Side-chain changes in a minibinder against phosphoribosyl-AMP cyclohydrolase

The target was a bacterial phosphoribosyl-AMP cyclohydrolase.

Target sequence: MNQNLLWFEKLKFNNQDLIPAIAQDYRDGTVLMMAWMNSESIQKTLSTGEAHYWSRSRSQLWHKGATSGHIQKVKELFYDCDGDTILLKVEQIGDIACHTGARSCFFNAVPIYPQS

Starting binder sequence: NLIERRRIAKLYLKYERRLYLYEIAALQRFGPGSPQDLEANSYAEQWKAAAKNSKTGAEFERISLELIRKAKAVANQ

A model of the two together, with the target as the first chain:
Amino acid sequence: MNQNLLWFEKLKFNNQDLIPAIAQDYRDGTVLMMAWMNSESIQKTLSTGEAHYWSRSRSQLWHKGATSGHIQKVKELFYDCDGDTILLKVEQIGDIACHTGARSCFFNAVPIYPQS
Amino acid sequence: NLIERRRIAKLYLKYERRLYLYEIAALQRFGPGSPQDLEANSYAEQWKAAAKNSKTGAEFERISLELIRKAKAVANQ
């Protein structure tokens, strides 16, 4: 009946009713962070156009950047081929996605050794 | 009591996806801020309050099913 519902029904939440979500900078494709979403955070993200996640440690809705002003304005929302991961293409306001002040949370490198 | 709180927590997970299915349907069909979106949002807020205020799992399950029915009706207007 409502074709817009078909995508939501394809999502595969884990046994805690959570699905992983990757935030990627819409301009250059930099992966900014990964967090968890539930049905409420997806609804709030769609309703506001601003990324909302679910804080596992606090068991509550997390409006990313609400306090700092470094919100993530959602440009596109995708789900993967198996429906078990969400990709958010976002405009990262202030260019700070990490609580450390970094643009991306992925700044700790591990050496990759050459293979012959 | 703790037994009933645990039952309510399990029921919360059981019904959360069904409730928000219709919340999202109303939002996408009628647009953010539409009367239908606002009505469906009110059911989600009532549902979260019921999770906190219900004394038994049976009470919360009855409320959950009623609010899901109402949200579905709004989404299907």

All structures and binding effects described here were predicted by computation, not measured.

The K72E variant was predicted to bind about as strongly as the starting design, which remained the baseline. Neither lysine nor glutamate at this position in the binder's third helix made steady contact with the target, which probably explains why reversing the charge mattered so little.

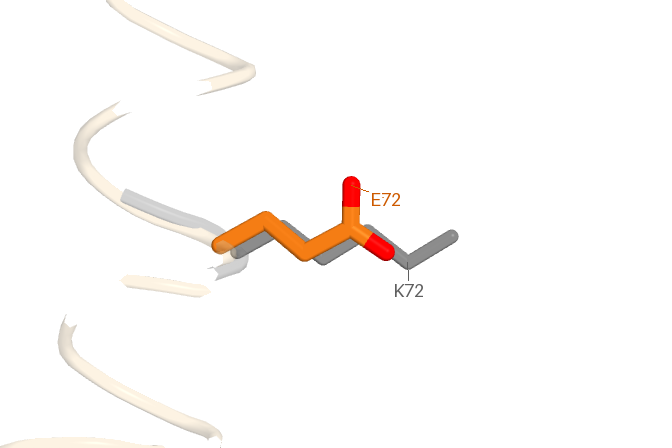
The K72E change, with the old side chain gray and the new one orange; target residues, blue in close-ups, are too distant to appear. Only one of the repeated predictions is pictured each time, with dashes for its possible hydrogen bonds; the description keeps to bonds found in a majority of the models.

For L21T with L27Q, the predicted effect on binding was strongly unfavorable. In the binder's first helix, Leu21 had rested against target Leu5, Phe8 and Glu9, and Leu27 against target Leu46 and Ser47. The variant could not be placed reliably on the target. Putting polar side chains over largely hydrophobic patches was a likely cause, though the two changes were not separated.

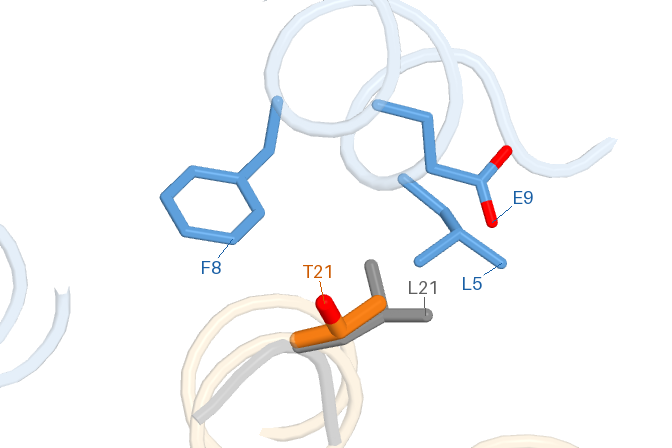
The L21T change, with target Leu5, Phe8 and Glu9.

Variant K48S showed a computed loss in affinity. Lys48, in the binder's second helix, had formed a salt bridge with target Glu40, whereas the short, neutral serine made no lasting contact. A hydrogen bond from binder Glu16 to target Asn38 also disappeared. Lys48 was retained.

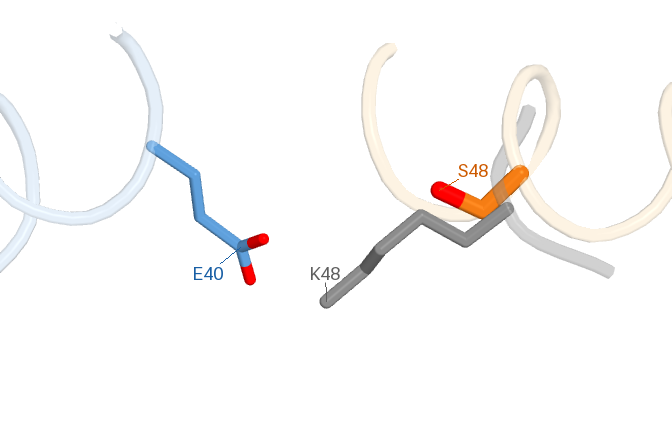
The K48S change, with target Glu40.

In the presence of Y20T, modeled binding appeared greatly diminished. Tyr20, in the binder's first helix, had lain across target Ser39, Glu40 and Gln43. Threonine touched target Phe8, Ser39 and Gln43 and hydrogen-bonded to Ser39, but missed Glu40, and binder Glu16 lost its bond to target Asn38. The new contacts apparently could not replace a broad aromatic ring.

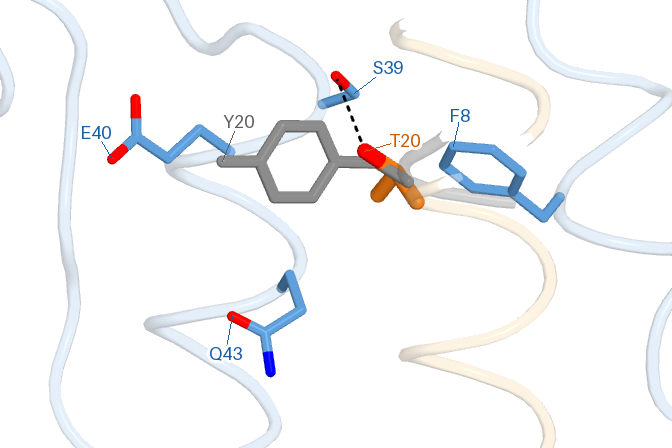
The Y20T change, with target Phe8, Ser39, Glu40 and Gln43.

Together, E16R and L21K were predicted to make the binder stickier toward the target. In the first helix, binder Glu16 had hydrogen-bonded to target Asn38 but sat near the like charges of Asp17 and Glu40. Arginine instead formed a salt bridge with Asp17 and leaned on Asn38. Binder Lys21 kept the leucine's contacts with target Leu5, Phe8 and Glu9 and added a salt bridge to Glu9. Both changes suited an acidic surface, so neither could take sole credit. The pair entered the baseline.

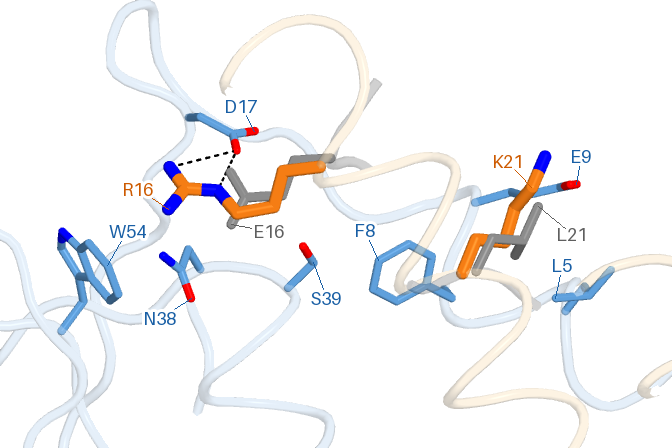
The E16R and L21K changes, with target Leu5, Phe8, Glu9, Asp17, Asn38, Ser39 and Trp54.

The modeled complex suggested that P32H left binding essentially unchanged from the new baseline. Pro32, in a binder loop, had only grazed target Ser47. Histidine hydrogen-bonded to that residue's side chain and backbone, and binder Ile24 gained contact with target Trp7. These additions brought no evident benefit, and proline stayed.

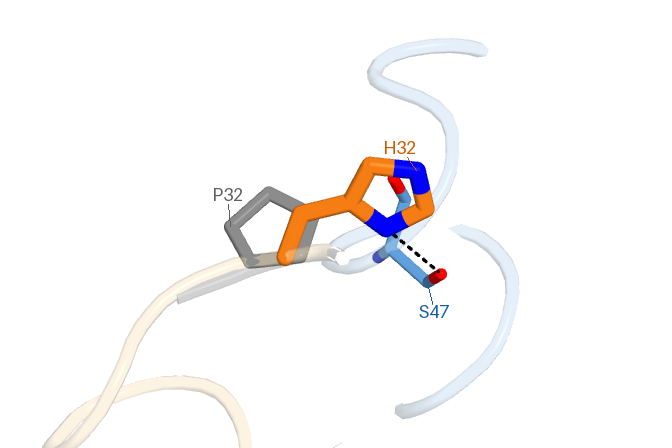
The P32H change, with target Ser47.

The A25K variant was expected to bind about as strongly as the baseline. Alanine and lysine at this first-helix position both touched target Leu5. The added length and charge found no new partner, and the change was not kept.

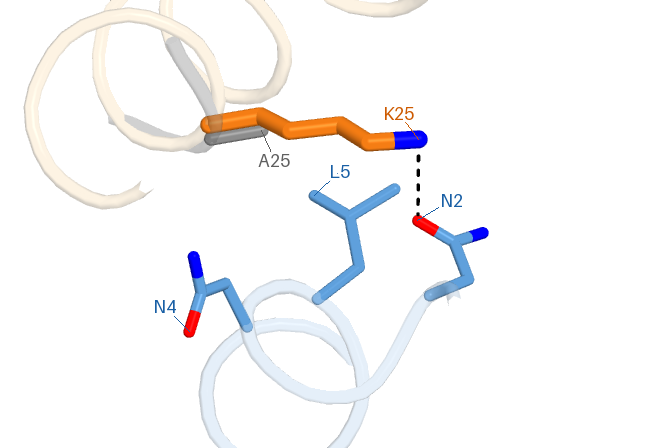
The A25K change, with target Asn2, Asn4 and Leu5.

For E23V, the computed verdict on binding was favorable. Glu23, in the binder's first helix, had scarcely reached target Gln43, while valine settled against it, although binder Ile24 lost contact with target Leu46. A compact nonpolar group may have fitted beside the glutamine more easily than a charge that prefers water. Val23 joined the baseline.

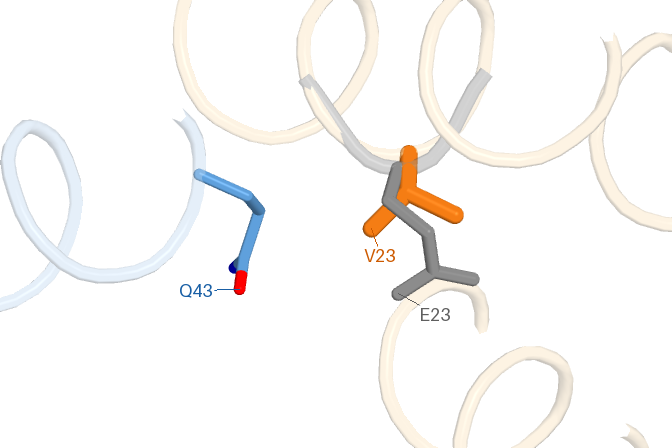
The E23V change, with target Gln43.

Variant Y20N showed a large loss in predicted affinity. Asparagine touched and hydrogen-bonded to target Ser39 but gave up the tyrosine's contacts with Glu40 and Gln43. A new hydrogen bond from binder Asn41 to target Gln43 did not compensate. As with threonine, a small polar residue seemed to cover too little of this target helix.

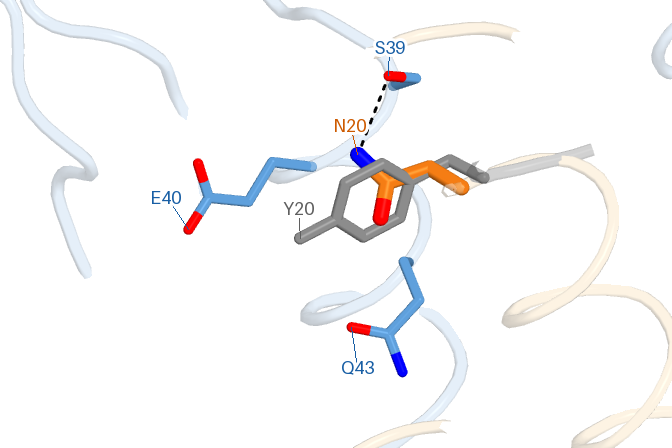
The Y20N change, with target Ser39, Glu40 and Gln43.

With L13K and R16Y present, modeled binding appeared diminished. Binder position 13, in the first helix, remained at the fringe, with lysine just brushing target Asn15 and Asp17. Binder Tyr16 lay against target Asp17, Asn38 and Ser39 and hydrogen-bonded to Asn38 and the backbone of Ser39 and Glu40, but the salt bridge to Asp17 was gone. That loss may have outweighed the added contacts, though L13K could also have contributed.

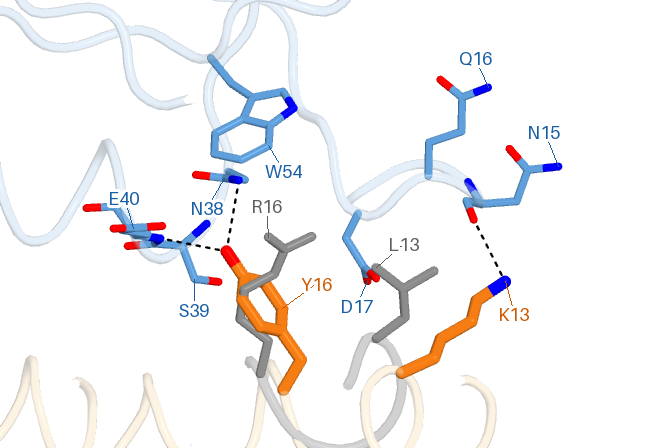
The R16Y and L13K changes, with target Asn15, Gln16, Asp17, Asn38, Ser39, Glu40 and Trp54.

R16K rendered the binder less sticky toward the target in the prediction. Lysine preserved the salt bridge with target Asp17 but not the contact with Asn38. Positive charge alone therefore seemed insufficient, perhaps because arginine's broad, flat guanidinium group could engage both residues. Arg16 stayed in the baseline.

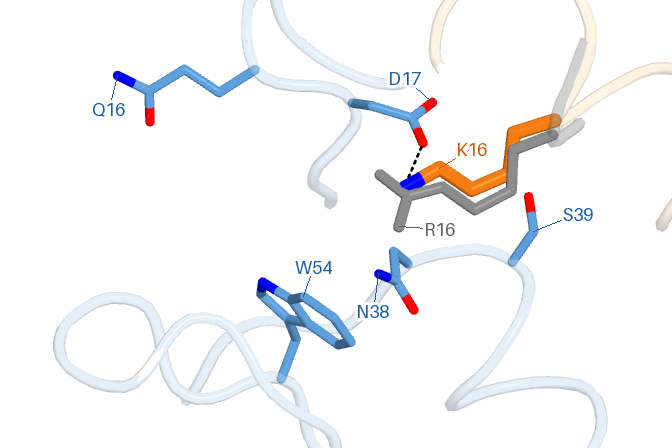
The R16K change, with target Gln16, Asp17, Asn38, Ser39 and Trp54.

The modeled complex suggested that Y12V tightened binding relative to the baseline. Neither tyrosine nor valine at this first-helix position held a steady contact with the target, so direct contacts did not explain the gain. A salt bridge appeared elsewhere, between binder Glu45 and target Lys44, possibly through a small shift in the complex. Val12 was carried forward.

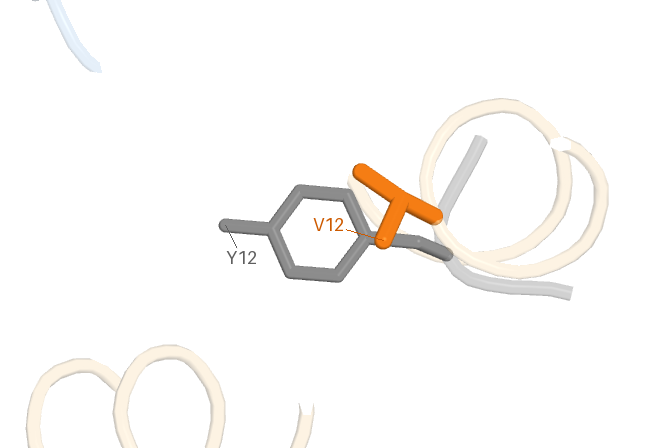
The Y12V change, with no target residue near enough to be drawn.

The variant combining R17E and I24F was predicted to bind far less strongly than the baseline. In the first helix, binder Arg17 had touched target Phe13 and formed a salt bridge with target Asp17, while binder Ile24 had nestled among target Trp7, Phe8, Ile42 and Gln43. No dependable arrangement emerged for the variant. Repulsion from the glutamate, crowding by the phenylalanine, or both could have been responsible.

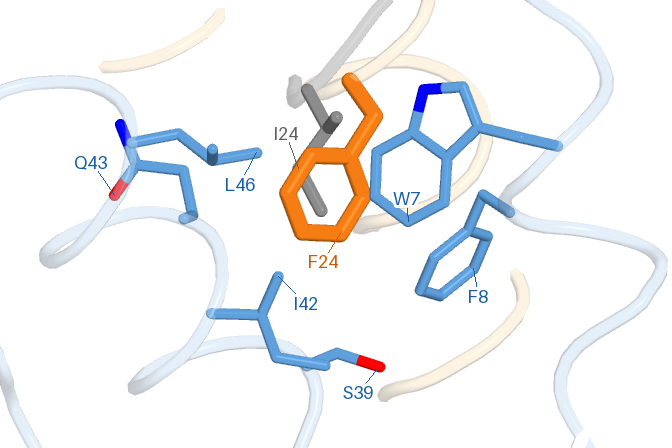
The I24F change, with target Trp7, Phe8, Ser39, Ile42, Gln43 and Leu46.

For A25G, the predicted effect on binding was neutral. Glycine exchanged the alanine's contact with target Leu5 for a backbone hydrogen bond to target Asn2. Taken with A25K, this suggested that the side chain here mattered little, and alanine remained.

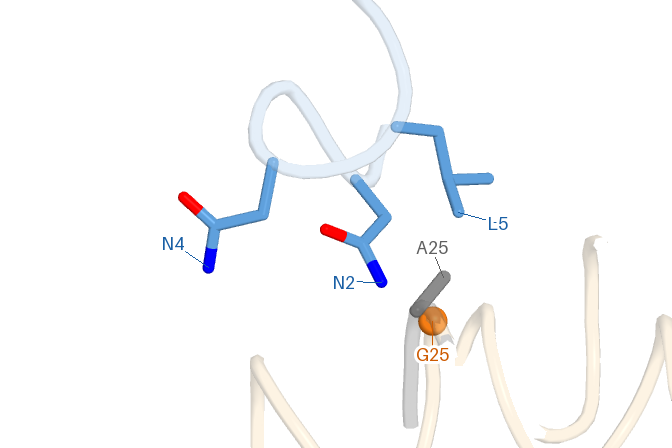
The A25G change, with target Asn2, Asn4 and Leu5.

Variant R16Q showed a loss in computed affinity. Neutral glutamine could not form the salt bridge and made only glancing contact with target Asp17, Asn38, Ser39 and Glu40. This supported the inference that the position needed both the charge and the shape of arginine.

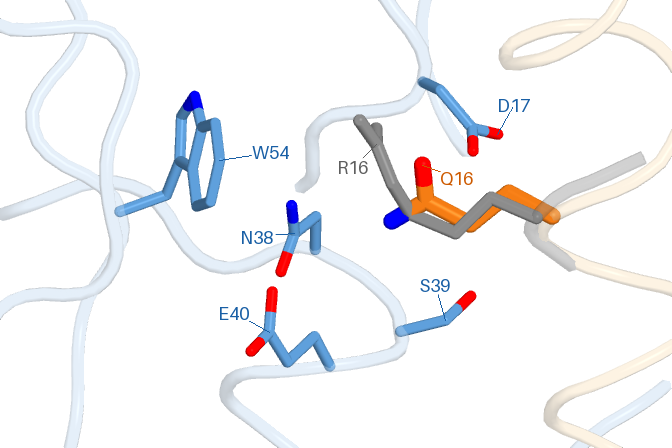
The R16Q change, with target Asp17, Asn38, Ser39, Glu40 and Trp54.

In the presence of L13V and K48R, predicted binding appeared weaker. Binder Val13, like the leucine before it, hardly met the target. Binder Arg48 kept the positive charge but lost the salt bridge to target Glu40. Binder Glu45 also lost its bridge to target Lys44, and binder Ile24 its contact with target Ile42. The broken charge pairs offered a plausible explanation, although neither change was tested alone.

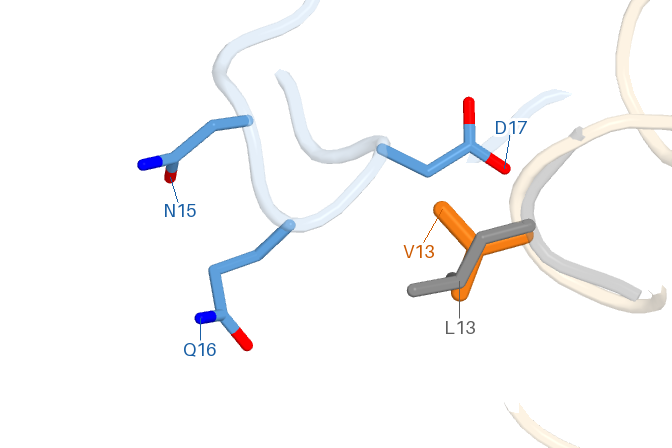
The L13V change, with target Asn15, Gln16 and Asp17.

K21M left the binder no more or less sticky toward the target in the model. Methionine lay against target Leu5, Phe8 and Glu9 without the lysine's salt bridge. A side chain long enough to cover this patch may have mattered more than its charge. The baseline kept Lys21.

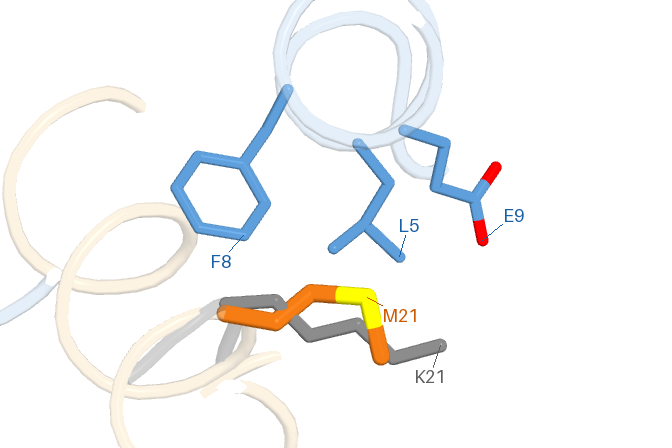
The K21M change, with target Leu5, Phe8 and Glu9.

The best design overall carried Y12V, E16R, L21K and E23V. It was predicted to bind far better than the starting design, with a confidently modeled interface.

Final binder sequence: NLIERRRIAKLVLKYRRRLYKYVIAALQRFGPGSPQDLEANSYAEQWKAAAKNSKTGAEFERISLELIRKAKAVANQ

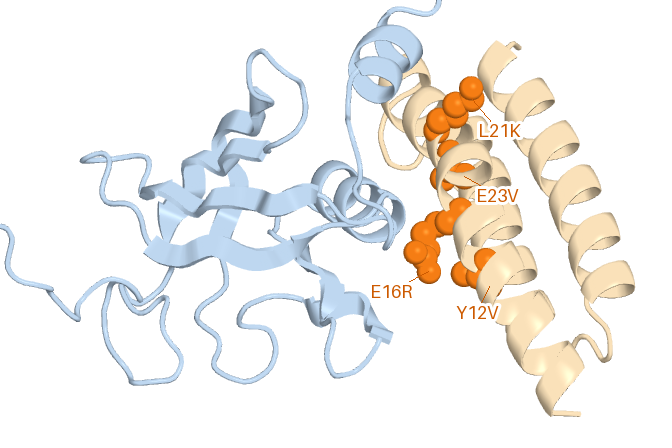
The final complex, with the target pale blue, the binder pale orange and the side chains that differ from the start shown as orange spheres.

The predictions favored a binder whose first helix laid aromatic and aliphatic side chains against the target's helices. Binder position 20 did best with tyrosine across target Ser39, Glu40 and Gln43, and position 23 with valine beside target Gln43. Position 21 accepted lysine or methionine over target Leu5 and Phe8. Binder Ile24 and Leu27 covered further hydrophobic surface, though each was changed only as part of a pair. Around this core, the models favored complementary charges: binder Arg16 and Arg17 at target Asp17 and, from the second helix, Lys48 at target Glu40 and Glu45 at target Lys44. Valine was preferred to tyrosine at binder position 12 for no clear reason, while positions 25, 32 and 72 tolerated the changes tried.

The predictions argued against small polar residues at binder position 20, every tested replacement of Arg16, and loss of the Lys48 salt bridge. They also strongly disfavored the pairs L21T with L27Q and R17E with I24F. Extra hydrogen bonds did not make up for lost aromatic packing or a lost charge pair.